The target is a Gfo/Idh/MocA family protein from Pseudomonadota.

Target sequence: MTSDAVRIGVAGLGRAFMLMLPTFCADTRVRLVACAAPRAESRDAFEAEFGGTGYSDVEAMAADPEVEAIYVATPHQMHAEHVE

Starting nanobody, numbered sequentially along the chain: QVQLVETGGGLVQTGGSLRLSCKASGRTSYTTSMGWFRQAPGKERDFVAKIRIIDDKATYADSVKGRFTISRDNASNMVYLLMNNLKPEDTAVYYCAAREFSPISGTDPEGYLYWGQGTQVTVSS

The two are predicted to dock like this:
Amino acid sequence: MTSDAVRIGVAGLGRAFMLMLPTFCADTRVRLVACAAPRAESRDAFEAEFGGTGYSDVEAMAADPEVEAIYVATPHQMHAEHVE
Amino acid sequence: QVQLVETGGGLVQTGGSLRLSCKASGRTSYTTSMGWFRQAPGKERDFVAKIRIIDDKATYADSVKGRFTISRDNASNMVYLLMNNLKPEDTAVYYCAAREFSPISGTDPEGYLYWGQGTQVTVSS
Repeated sequence: MTSDAVRIGVAGLGRAFMLMLPTFCADTRVRLVACAAPRAESRDAFEAEFGGTGYSDVEAMAADPEVEAIYVATPHQMHAEHVE
Repeated sequence: QVQLVETGGGLVQTGGSLRLSCKASGRTSYTTSMGWFRQAPGKERDFVAKIRIIDDKATYADSVKGRFTISRDNASNMVYLLMNNLKPEDTAVYYCAAREFSPISGTDPEGYLYWGQGTQVTVSS
């Protein structure tokens, strides 16, 4: 059921991410596989709660071949970018 | 808000088994893990087990590995703790807890926002 899911990397683990969590977790067409955030505690918590890989910056996350699209979780940059 | 209600505690002999249940209700869509903690008299509240909502991956305290099993039923919003081969040192009040995403560890009680009232488990020698 998840083999067709888009593998999403999340840029930012603040409030915008938290508000989107019910949506990410309910939608079987997406799967969280990575995050980028400056604080190690936040990346560790993401990995512990969702799996995947934490990165300290977005460029490193974008280079991960498992990441197909990036969701930018900020109020001013509400868009997804495809990685390719 | 999330409300949690534990049931299933009681008195049991050493070597016996119990299954604790926790019913979650309210705004549960933000919950990322559910956990069980326990507190013996005069002691701090200790981690027992947690289960990730996204994939049901379980984590256990070393003292209960191989004896306790956490599971859940998504349709009913129930979380269970099956406790086998109980020992007197398992005697405690057991609490169900719900966590939303935060940088605090999911094995730390401070990483959990919502708590049940607790249910007493007493293991006689």

Every structure and outcome here is a computed prediction, not a laboratory measurement.

## Variant 1

Three binder substitutions come together: S to I at position 29 and S to R at 33 in CDR1, and S to V at 102 in CDR3. S29 rests against target P22, S33 hydrogen-bonds to target E49, and S102 grazes target A45.

The variant ranks far worse, so the starting design remains the parent. No reliable pose emerges. Arginine may be too bulky beside E49 despite its complementary charge, but its effect is not isolated.

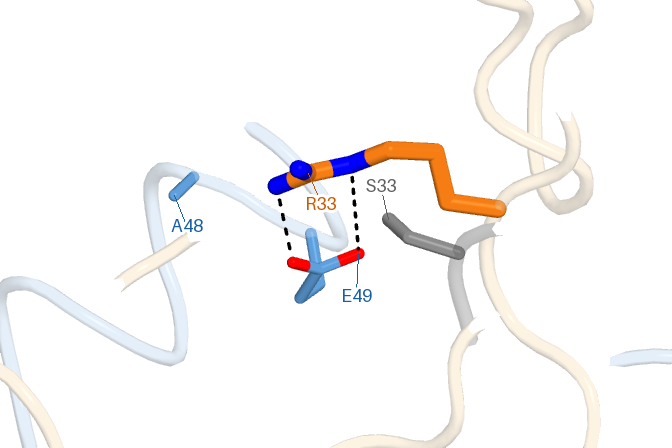
S to R at position 33 near target A48 and E49, with the old side chain gray, the new one orange and target residues blue. Each close-up shows one of several predicted models, with close polar atoms joined by dashes; the text counts only contacts that most of the models share.

## Variant 2

In CDR2, the substitution is I to Y at position 54, where isoleucine only brushes target C25, E49 and F50.

This is expected to enhance affinity, and the variant becomes the parent. Y54 packs against target C25, L32 and F50 and hydrogen-bonds to the L32 backbone, while binder T32 loses contact with F50. Tyrosine probably suits this patch by combining a broad ring with a polar tip.

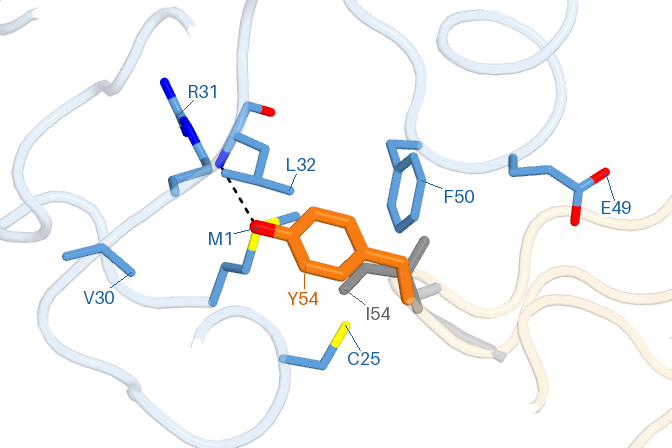
I to Y at position 54, with target C25, L32 and F50.

## Variant 3

Next is Y to G at position 30, a CDR1 residue lying against target L19 and P22.

The calculation strongly disfavors it. Glycine makes no lasting contact, so the likely cost is lost nonpolar packing, perhaps with a looser loop.

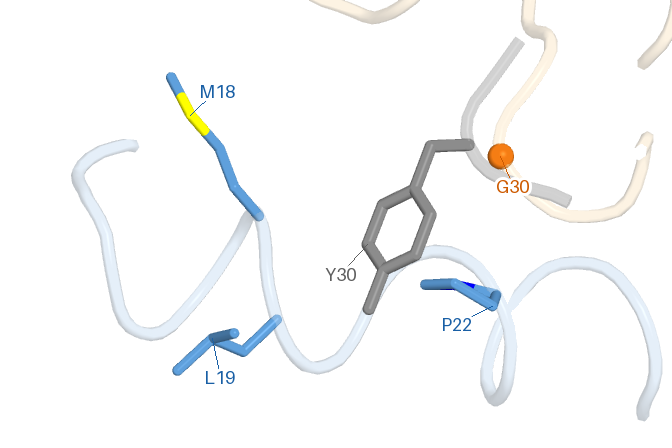
Y to G at position 30, with target M18, L19 and P22.

## Variant 4

The substitution is R to Y at position 52 in CDR2. Arginine hydrogen-bonds to the backbone of target E47 and A48 and packs against E49.

Binding is predicted to weaken sharply. Y52 packs against A48 and E49 without those hydrogen bonds. Binder F101 gains contact with E49, but binder T32 and R99 stop packing against it and binder K50 loses its salt bridge. Arginine's flexible, charged side chain seems to help organize this acidic site.

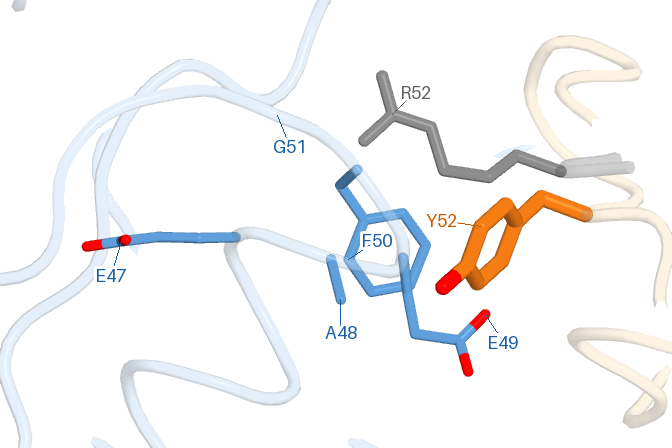
R to Y at position 52, with target E47, A48 and E49.

## Variant 5

This variant combines S to G at position 33, I to G at 104 and G to P at 106. S33 hydrogen-bonds to target E49, while the two CDR3 residues have no stable target contact.

It outperforms the parent in silico, and all three substitutions carry forward. G33 bonds to E49 through its backbone, P106 packs against target A48, and G104 stays unengaged. Binder K50 gains a hydrogen bond to the A48 backbone, while binder R52 trades its own for packing. A closer fit around A48 and E49 is plausible, though no single substitution can be credited.

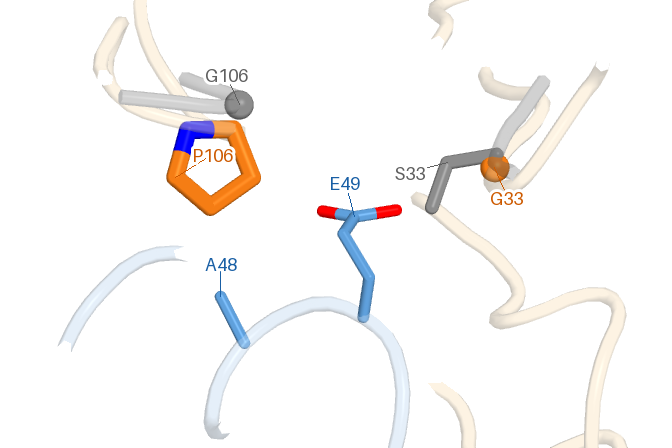
S to G at position 33 and G to P at 106, with target A48 and E49.

## Variant 6

Late in CDR3 comes G to A at position 111, which has no persistent target contact.

The ranking is essentially unchanged, and the parent stays. Alanine also makes no contact, so the added methyl probably matters little.

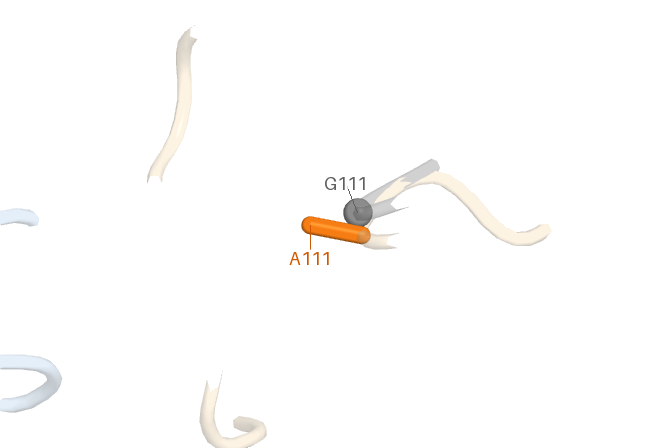
G to A at position 111, with no target residue close enough to draw.

## Variant 7

Y to I at position 54 restores the starting residue. The parent's tyrosine contacts target C25, R31, L32 and F50 and bonds to the L32 backbone.

The variant ranks much worse. Isoleucine keeps C25 and F50 but loses R31, L32 and the hydrogen bond, suggesting that hydrophobicity without tyrosine's reach is insufficient.

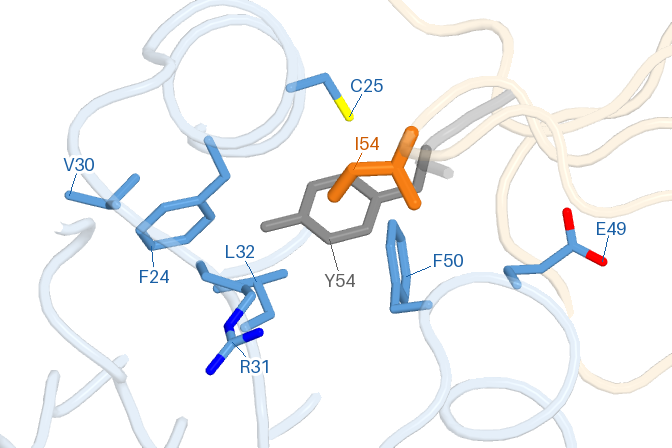
Y to I at position 54, with target C25, R31, L32 and F50.

## Variant 8

In CDR1, the substitution is T to I at position 32. Threonine hydrogen-bonds to target E49 and packs against both E49 and F50.

This is expected to reduce affinity substantially. I32 retains only the E49 packing. Binder G33 loses its bond to E49 and binder K50 its bond to target A48, while binder R52 switches from packing against A48 to bonding with its backbone. Threonine's small size and hydroxyl likely keep this network aligned.

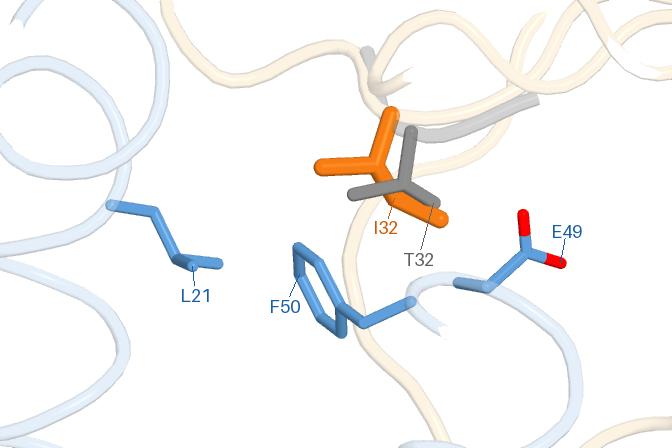
T to I at position 32, with target L21, E49 and F50.

## Variant 9

The substitutions are Y to I at position 30, T to R at 32 and R to H at 52. Y30 covers target P22, T32 engages target E49 and F50, and R52 bonds to the target's E47 backbone while packing against A48 and E49.

The combination underperforms badly in silico, and the pose shifts. I30 has no steady partner, R32 skims target C25, and H52 keeps only A48. Binder S29, G33 and Y54 lose contact with target P22, E49 and C25, respectively. Disturbing several anchors probably dislodges the loops, but individual effects cannot be separated.

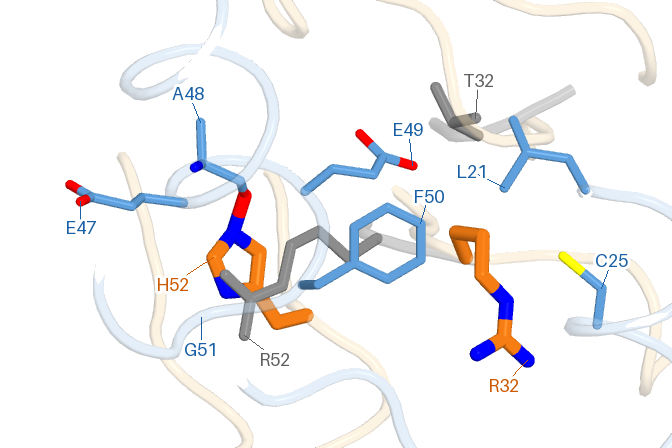
R to H at position 52 and T to R at 32, with target C25, E47, A48 and E49.

## Variant 10

Here G to A at position 33 joins R to P at 52 and S to N at 102. G33 bonds to target E49, R52 spans target E47 through E49, and S102 lightly touches target A45.

The calculation heavily disfavors this variant and finds no dependable pose. Proline cannot supply arginine's hydrogen bonding and may distort CDR2, although the other substitutions could contribute.

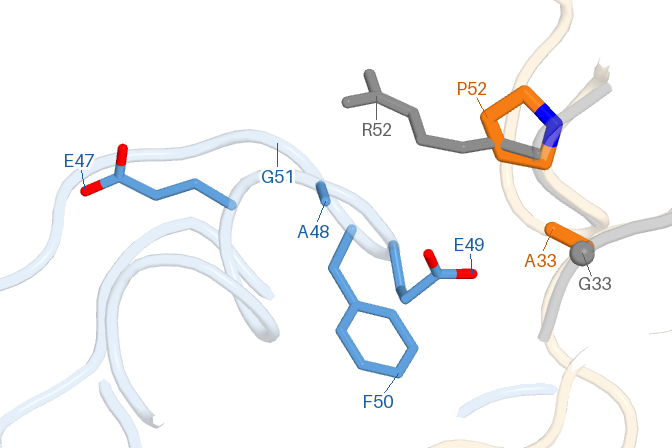
R to P at position 52 and G to A at 33, overlaid on the parent's pose near target E47, A48 and E49.

## Variant 11

The substitution is D to G at position 56, a CDR2 residue without a regular target partner.

Predicted binding is about the same, and the parent is kept. Glycine makes no contact either, suggesting that this charge is dispensable.

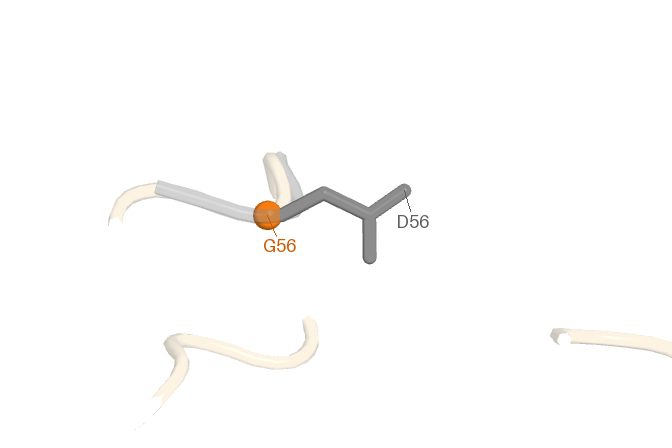
D to G at position 56, with no target residue within drawing range.

## Variant 12

This variant carries Y to E at position 30, K to G at 50 and Y to V at 54. Y30 packs against target P22, and Y54 against the patch around target L32. K50 forms a salt bridge with target E49 and bonds to the A48 backbone.

Affinity is expected to fall steeply, and no convincing pose is found. Losing both rings and a positive charge may remove too much support, though each one's share is unknown.

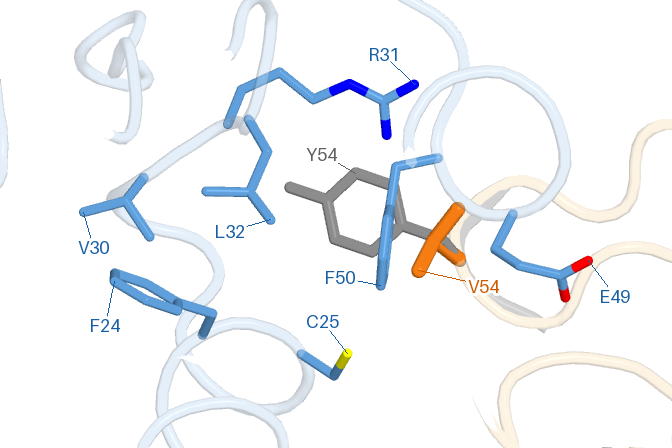
Y to V at position 54, overlaid on the parent's pose near target C25, R31, L32 and F50.

## Variant 13

The substitutions are Y to I at position 30, R to Y at 52 and Y to E at 54. The parent residues engage target P22, E47 through E49, and the L32 patch, respectively.

The variant ranks far below the parent, with no trustworthy pose. Tyrosine at 52 was already disfavored alone, and glutamate probably fits poorly against the largely nonpolar patch.

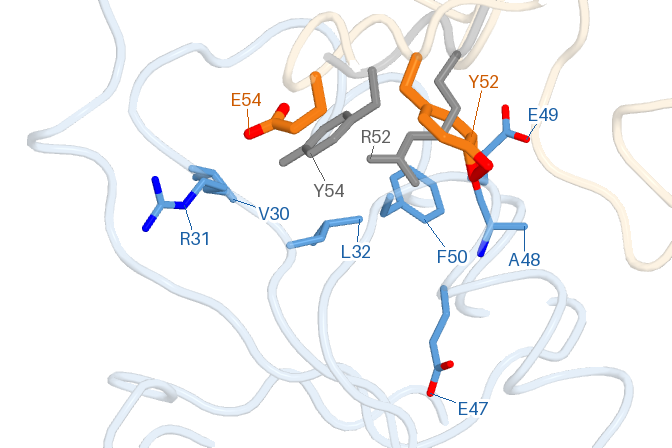
Y to E at position 54 and R to Y at 52, with target R31, L32 and E47 through E49.

## Variant 14

In CDR1, T to V at position 31 replaces a residue with no sustained target contact.

The calculation shows no clear preference, so the parent stands. Similarly shaped valine is also unengaged, and this hydroxyl appears unnecessary.

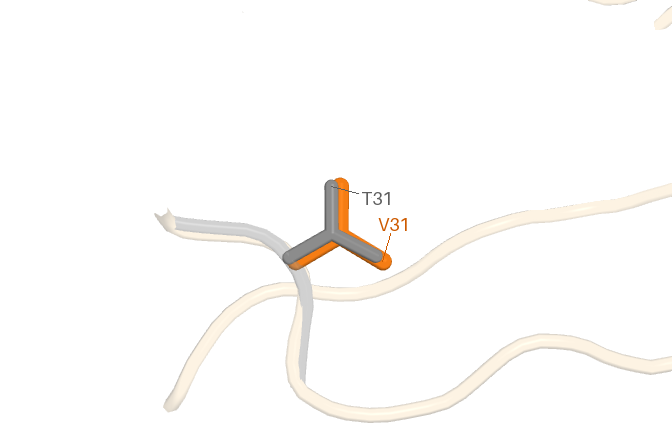
T to V at position 31, with no target residue near enough to show.

## Variant 15

The substitution is R to L at position 99 in CDR3, where arginine packs against target E49 and forms a salt bridge with it.

This is predicted to weaken binding greatly, and the pose becomes uncertain. Leucine cannot pair with the carboxylate, which likely leaves its charge poorly compensated.

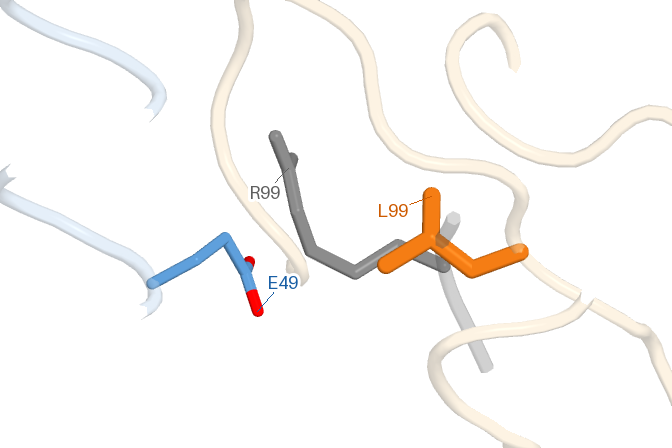
R to L at position 99, with target E49.

## Variant 16

Y to H at position 54 exchanges the ring that contacts target C25, R31, L32 and F50 and bonds to the L32 backbone.

It underperforms by a wide margin in silico. Histidine preserves the hydrogen bond and the packing against L32 and F50, but loses C25 and R31. The bond alone seems insufficient without tyrosine's broader coverage.

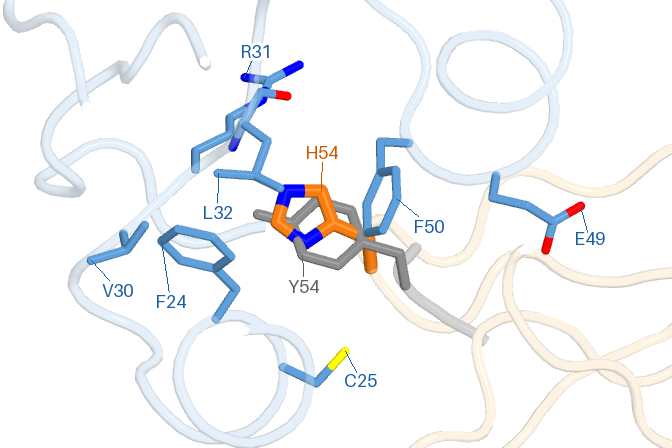
Y to H at position 54, with target C25, R31, L32 and F50.

## The final design

Variant 5 is the overall best and ranks far better than the start, with a confidently predicted interface. It carries S to G at position 33, I to Y at 54, I to G at 104 and G to P at 106.

Final sequence: QVQLVETGGGLVQTGGSLRLSCKASGRTSYTTGMGWFRQAPGKERDFVAKIRIYDDKATYADSVKGRFTISRDNASNMVYLLMNNLKPEDTAVYYCAAREFSPGSPTDPEGYLYWGQGTQVTVSS

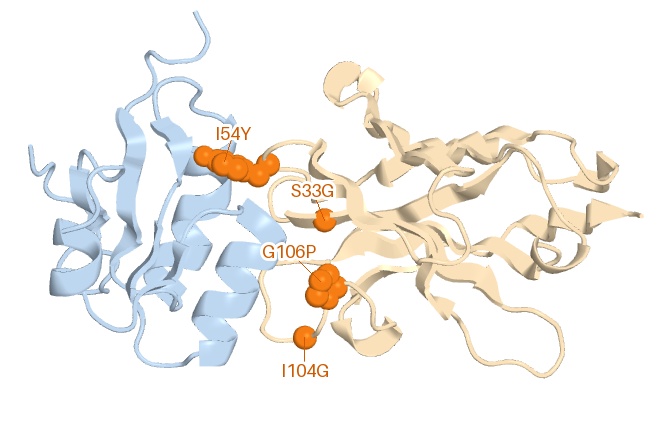
The whole final complex, with the target pale blue, the binder pale orange and side chains differing from the start as orange spheres.

## What the target wants

The predictions favor a polar network around target E49: a small hydroxyl-bearing residue at binder position 32, positive charges at 50 and 99, and arginine at 52 to reach the neighboring target backbone. Binder G33 and P106 fit this site, though they are favored only as a group with G104, and K50 was never changed alone.

Aromatic packing flanks that network. Position 54 prefers tyrosine across target C25, R31, L32 and F50, and binder Y30 covers target P22. Binder F101 nestles among target L13, F17, M18, A45, F46 and F50, binder D55 pairs with target R31, and binder P103 touches target E41, but these three remain untested.

Positions 31, 56 and 111 tolerate the substitutions tried, without predicted gain. The calculations argue against shrinking either tyrosine, putting a larger nonpolar side chain at 32, or replacing the arginines beside target E49 with uncharged residues.